A nanobody against an ABC-type transport auxiliary lipoprotein from Sulfurimonas

The nanobody covers a patch of helix, a neighbouring strand and nearby loops, a surface that mixes hydrophobic side chains with charged and polar ones. The target is an ABC-type transport auxiliary lipoprotein component domain-containing protein from Sulfurimonas sp., possibly one domain of it. All structures and binding outcomes here are computed, not measured in experiments.

Target sequence: MKIVLIFLTLFFSACTTIQPHVSEYRLAPNIQEQEYMAKQCRDKSLKVGQVFSSNTLMSQKMKYIQAEYQESVFTQSKWARTPNKAISDALVKSIRSSALFFNTSTYKSRTKADLLLEADVEKFIQYFKQENEKSYVEVVLTFNLLNTNNSKSLSHSTFTAKIDAGSLDAKGGVIALNLGLSRVLYETNIWLNGVCK

Starting nanobody sequence: QVQLQESGGGLVQPGGSLRLSCAASGSTSSITLMGWYRQPPGKQREWVATIFSDGLKLYADSVKGRFAISRDNAKNTVYLQMNDLKPEDTAVYYCNAYARSKSSWGQGTQVTVSS

Residues are numbered sequentially along each chain, without an antibody numbering scheme. At the start, the binder's CDR2 and framework W47 lie against the target's helical residues I175, L179, S182, R183 and Y186, while CDR1 and CDR3 meet the strand at I163 and D164. Each design edits the binder and is compared with the baseline, the best design so far.

Design 1. K57L, L58M and Y59H change three consecutive CDR2 residues. K57 grazes the target's Q32, L58 rests against N30, L179 and S182, and the Y59 backbone hydrogen-bonds to N30. Predicted affinity is far lower. The nanobody cannot be placed reliably, so there are no new contacts to read, and no single edit can be blamed.

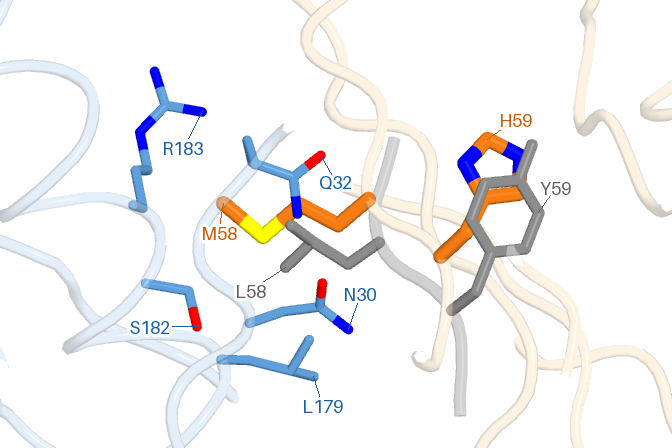
L58M and Y59H near the target's N30, Q32, L179 and S182, with old side chains in gray, new ones in orange and target residues in blue. Here and below, any dashes link polar atoms that lie close in one sampled model; the text goes by what most predictions agree on, which may be fewer bonds.

Design 2. L33Y in CDR1 comes with L56I and Y59N in CDR2. L33 touches the target's I163, L56 lies against Q32, R183 and Y186, and Y59 makes its backbone bond to N30. The combination is predicted to be very harmful, and its binding mode is uncertain. Extra bulk at 33 or altered branching at 56 could spoil the fit, but the effects cannot be separated.

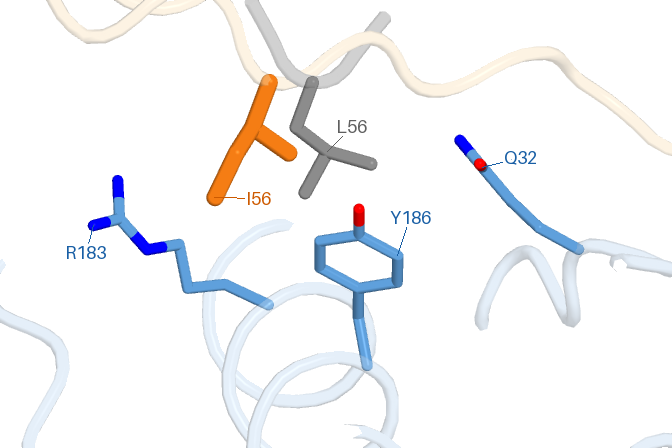
L56I beside the target's Q32, R183 and Y186.

Design 3. F52L replaces the CDR2 ring that sits against the target's I163 and R183, spanning strand and helix. The modelled interaction gets much weaker, with no dependable placement. Leucine is still hydrophobic, which suggests that this site needs more: probably a broad aromatic face to cover the isoleucine and lie along the arginine.

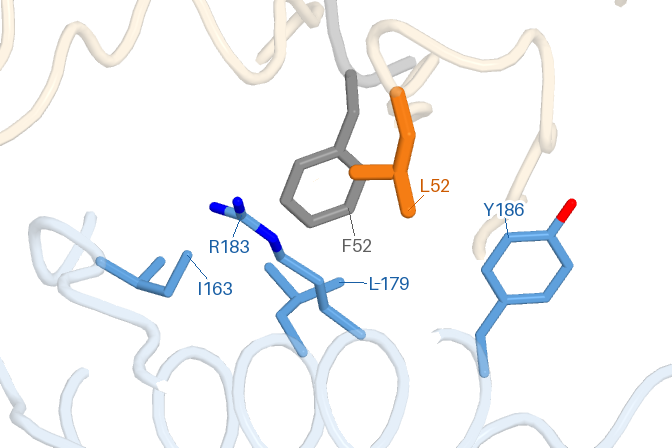
F52L among the target's I163, L179, R183 and Y186.

Design 4. L56Y puts an aromatic side chain where leucine meets the target's Q32, R183 and Y186. Predicted affinity falls sharply. Tyrosine touches the same three residues, but the binder's Y59 loses its backbone bond to N30. The larger ring may nudge CDR2 out of position, although the contacts alone do not explain so large a drop.

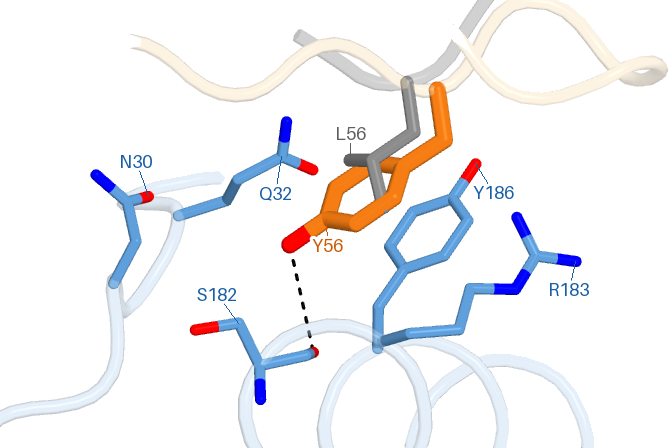
L56Y with the target's N30, Q32, R183 and Y186.

Design 5. F52Y adds a hydroxyl to the ring against the target's I163 and R183. S103R replaces a CDR3 serine that touches D164 and bonds to it through the backbone. Together they are predicted to be very harmful, and the model settles on no clear arrangement. The hydroxyl might be buried without a partner, or the arginine might be too long for its place.

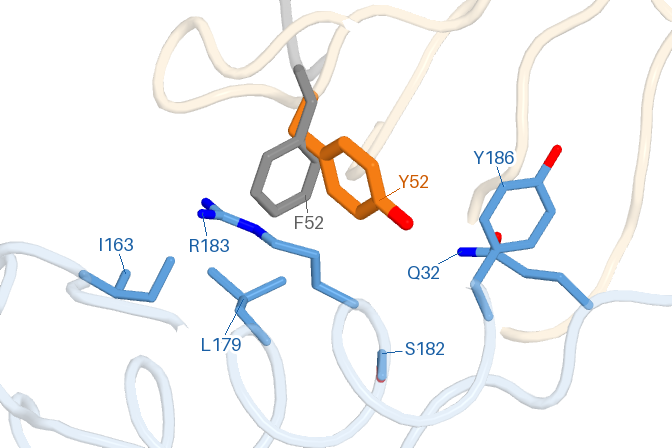
F52Y surrounded by the target's I163, L179, S182, R183 and Y186.

Design 6. L58P alters the CDR2 leucine that contacts the target's N30, L179 and S182. The modelled interaction becomes far weaker, and the docking is unreliable. Proline shortens the hydrophobic reach, removes a backbone NH and restricts the chain, so it may disturb both the contact and the shape of CDR2.

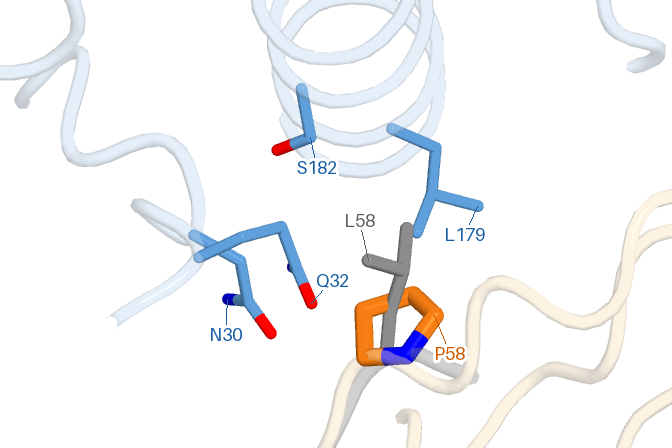
L58P near the target's N30, L179 and S182, with the variant laid onto the earlier design's pose.

Design 7. S101Y and K102E change two CDR3 residues at the fringe of the interface. S101 only brushes the target's K134 and D164, and K102 brushes D164. Predicted affinity is higher, and this becomes the baseline. Y101 lies against the target's Y136, E102 forms a salt bridge with K134, and both make backbone hydrogen bonds to D164. The binder's R45 also gains a backbone bond to K171, and Y98 reaches G166. Reversing a charge near a target lysine plausibly helps, as may the aromatic contact, but the edits share the credit.

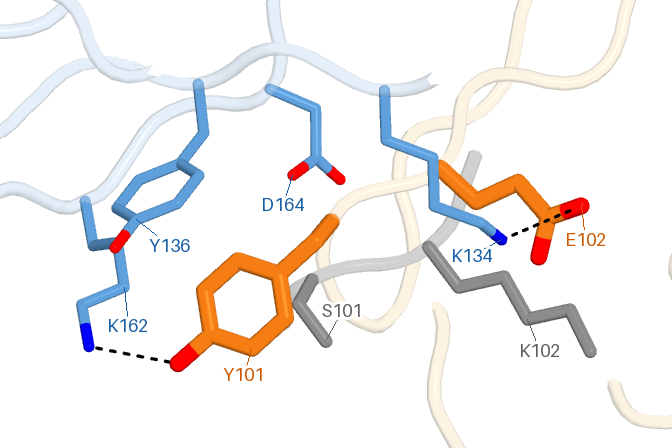
S101Y and K102E with the target's K134, Y136, K162 and D164.

Design 8. L33N, Y98F and Y101S come together. L33 touches the target's I163. Y98, in CDR3, contacts I163, D164 and G166 and hydrogen-bonds to the G166 backbone, while Y101 meets Y136 and D164. The modelled interaction gets stronger, and all three edits carry forward. N33 bonds to the backbone of the target's K162, the restored S101 also bonds to K162, and F98 lies against Y136, K162, I163 and D164. In the framework, Y37 now touches G166, Q44 bonds to D169, and R45 trades K171 for the G166 backbone. The Y59 bond to N30 disappears, so it is evidently dispensable here. The nanobody seems to reseat along the strand, a gain that cannot be assigned to one edit.

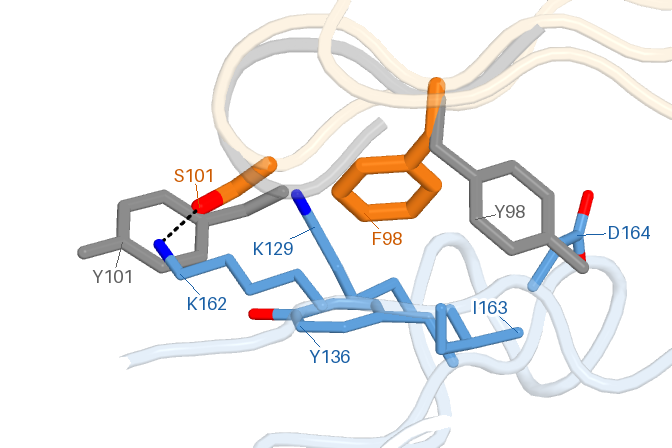
Y98F and Y101S near the target's Y136, K162, I163 and D164, with the old binder laid onto the new pose.

Design 9. F98V swaps the ring that contacts the target's Y136, K162, I163 and D164 for a small branched side chain. The edit is predicted to be helpful and enters the baseline. V98 touches just K162 and D164. The binder's R100 gains a backbone bond to K162 and Q44 reaches S167, while S101 loses its bond to K162, S103 its packing against D164, and W105 its contact with G166. A smaller residue may let CDR3 settle more comfortably against the strand.

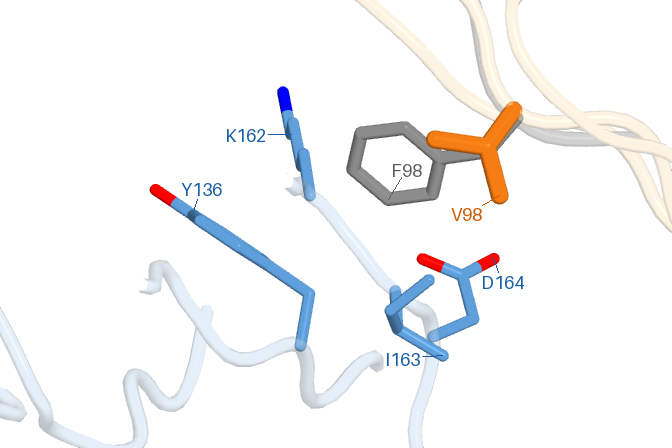
F98V facing the target's Y136, K162, I163 and D164.

Design 10. F52I and D54G change the ring against the target's I163 and R183 and the CDR2 aspartate that forms a salt bridge with R183. Predicted affinity is much lower, and no trustworthy complex emerges. The arginine loses both an aromatic neighbour and a counter-charge. The result agrees with F52L, but it does not show how much D54 matters alone.

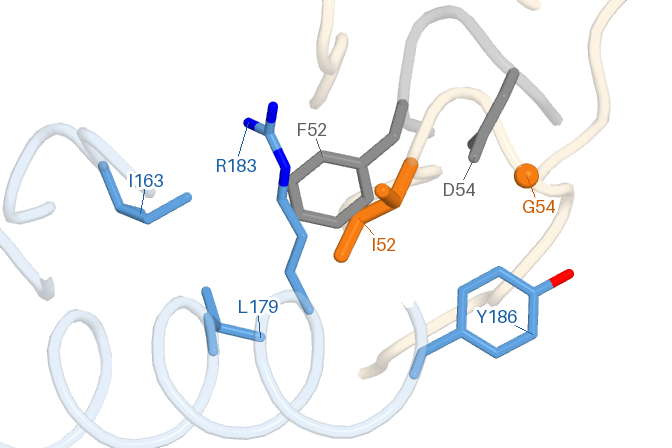
F52I and D54G near the target's I163, L179, R183 and Y186.

Design 11. F52W enlarges the same ring beside the target's I163 and R183. The edit is predicted to be harmless, with no clear gain, and the baseline keeps phenylalanine. Tryptophan retains both contacts. Set against the leucine result, this supports the inference that a flat aromatic surface matters more than the exact ring size.

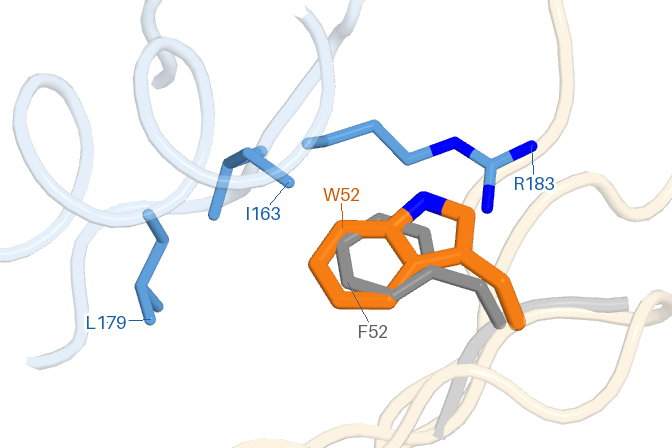
F52W against the target's I163, L179 and R183.

Design 12. S101F and E102T alter two CDR3 residues that now only skim the target's K162, E102 having lost its salt bridge to K134. Predicted affinity is about the same, and neither edit is kept. Both replacements remain just as marginal, so these side chains probably contribute little in the present arrangement.

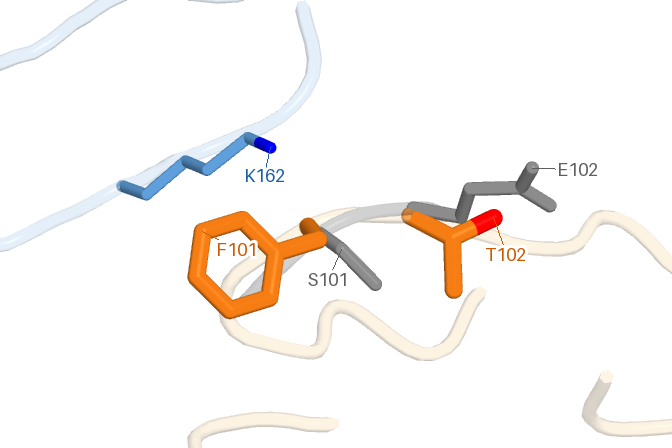
S101F and E102T near the target's K162.

Design 13. S101W places the largest aromatic side chain where serine makes glancing contact with the target's K162. The modelled interaction is essentially unchanged, so the baseline stands. Tryptophan engages K162 no more than serine does, suggesting that this position faces mostly solvent.

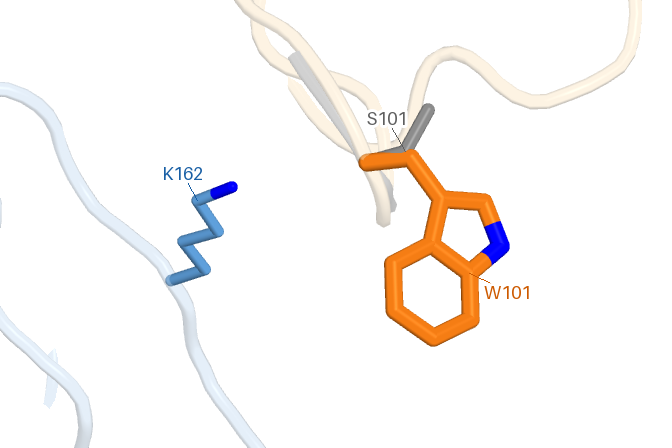
S101W beside the target's K162.

Design 14. N96K and S101Y are both in CDR3. N96 sits against the target's D164 and hydrogen-bonds to it, while S101 has only its light contact with K162. The pair is predicted to be very harmful, leaving the binder's position unresolved. Since 101 accepts other aromatics, N96K is the likelier cause, although it is not tested alone. Lysine complements aspartate in charge but may be too long to replace a close, short-range hydrogen bond.

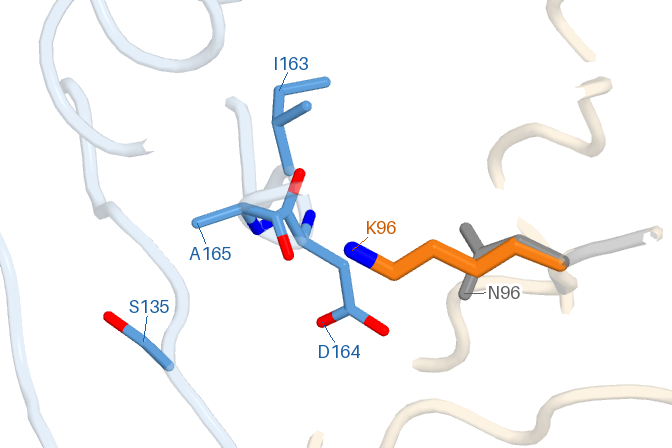
N96K near the target's S135, I163, D164 and A165, with the variant laid onto the earlier design's pose.

Design 15. R100Y replaces a CDR3 arginine whose backbone hydrogen-bonds to the target's K162. Predicted affinity hardly moves, and the edit is not adopted. Y100 makes the same bond. A main-chain contact can survive a very different side chain, which probably explains the tolerance.

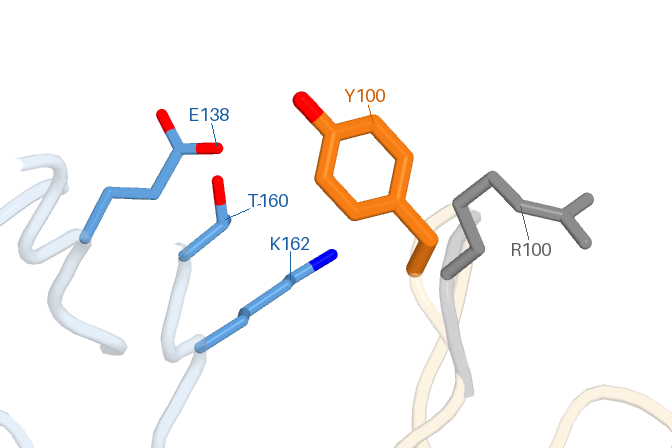
R100Y with the target's E138, T160 and K162.

Design 16. S103L changes a serine that now hydrogen-bonds to the target's D164 and, through its backbone, to K134. The modelled interaction gets much weaker. Leucine touches D164 but makes neither bond. Elsewhere, the binder loses the contacts of N33 with K162, Q44 with S167 and R45 with G166, while Y59 regains N30 and W105 regains G166. The small polar serine appears to help hold the arrangement reached in the baseline.

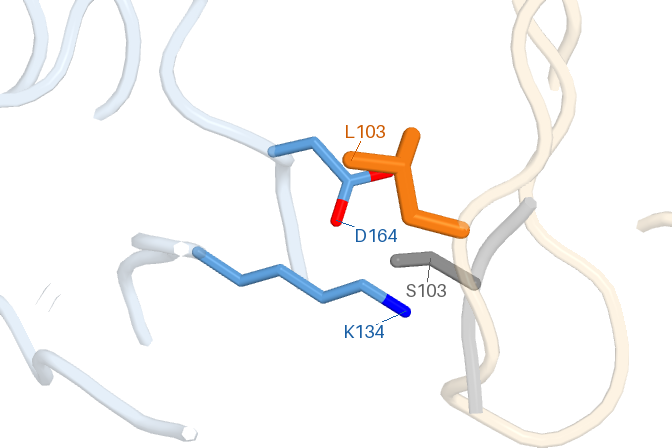
S103L next to the target's K134 and D164.

Design 17. V98I, R100H and S103D all fall in CDR3. V98 contacts the target's K162 and D164, the R100 backbone bonds to K162, and S103 bonds to K134 and D164. Predicted affinity drops steeply, with no credible binding mode. An aspartate at 103 could be repelled by D164, and isoleucine might crowd position 98, but neither effect is isolated.

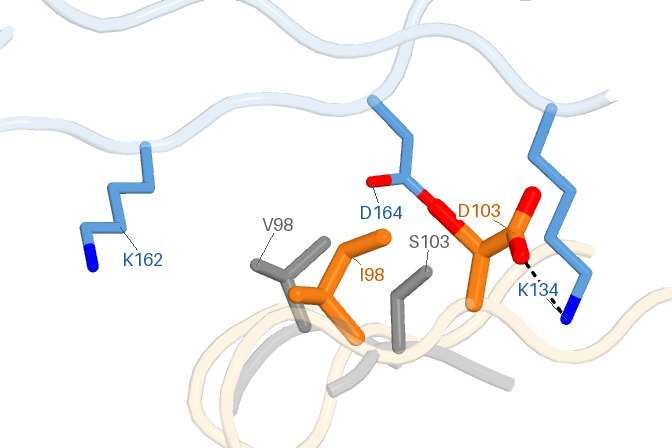
S103D and V98I near the target's K134, K162 and D164.

Design 18. F52D and S103E put acids in place of the ring against the target's I163 and R183 and the serine bonded to K134 and D164. These edits are predicted to be very harmful, and the complex is poorly defined. Either could be responsible: aspartate might pair with R183 but cannot cover I163, and glutamate brings a like charge toward D164.

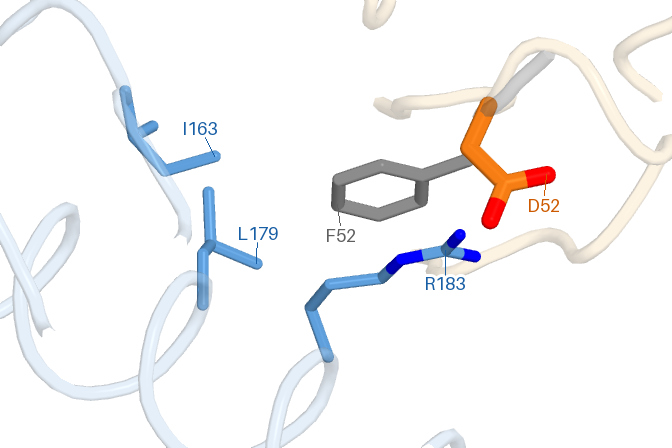
F52D among the target's I163, L179 and R183, with the variant laid onto the earlier design's pose.

The best design overall is design 9, whose predicted affinity is far higher than that of the start and whose interface is modelled with confidence. It carries L33N, Y98V and K102E, with position 101 back at serine.

Final nanobody sequence: QVQLQESGGGLVQPGGSLRLSCAASGSTSSITNMGWYRQPPGKQREWVATIFSDGLKLYADSVKGRFAISRDNAKNTVYLQMNDLKPEDTAVYYCNAVARSESSWGQGTQVTVSS

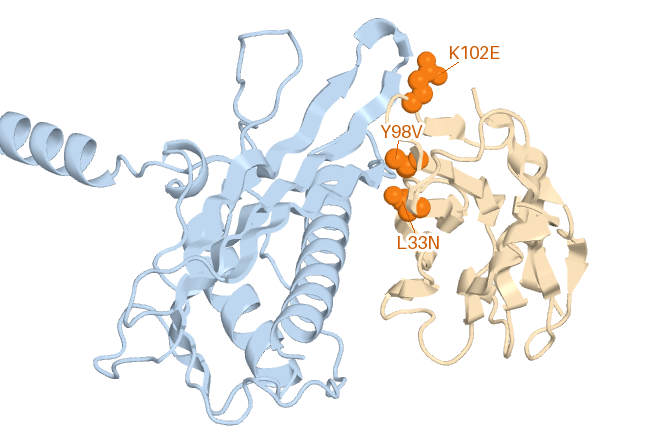
The whole final complex, with the target in pale blue, the binder in pale orange and side chains that differ from the start as orange spheres.

On the target's helical face, the predictions favor keeping the original hydrophobic contacts. Binder position 52 suits phenylalanine or tryptophan against I163 and R183, and leucine remains preferred at 56 and 58. W47 covers I175 and L179, and D54 pairs with R183, although neither is tested alone.

Along the strand, the predictions favor compact side chains and hydrogen bonds. Valine is preferred to phenylalanine at binder position 98. The short polar N96 and S103 bond to the target's D164, as does framework W105, while N33 and the backbone at 100 engage K162. Framework Y37, Q44 and R45 extend the interface toward the loop from G166 to D169. Binder positions 100 to 102 accept the side chains tried in this arrangement, with little predicted gain.

The predictions argue against a non-aromatic residue at 52, tyrosine at 56, proline at 58 and leucine at 103. Charged replacements at 96 or 103 also look risky, though that evidence comes only from combined edits.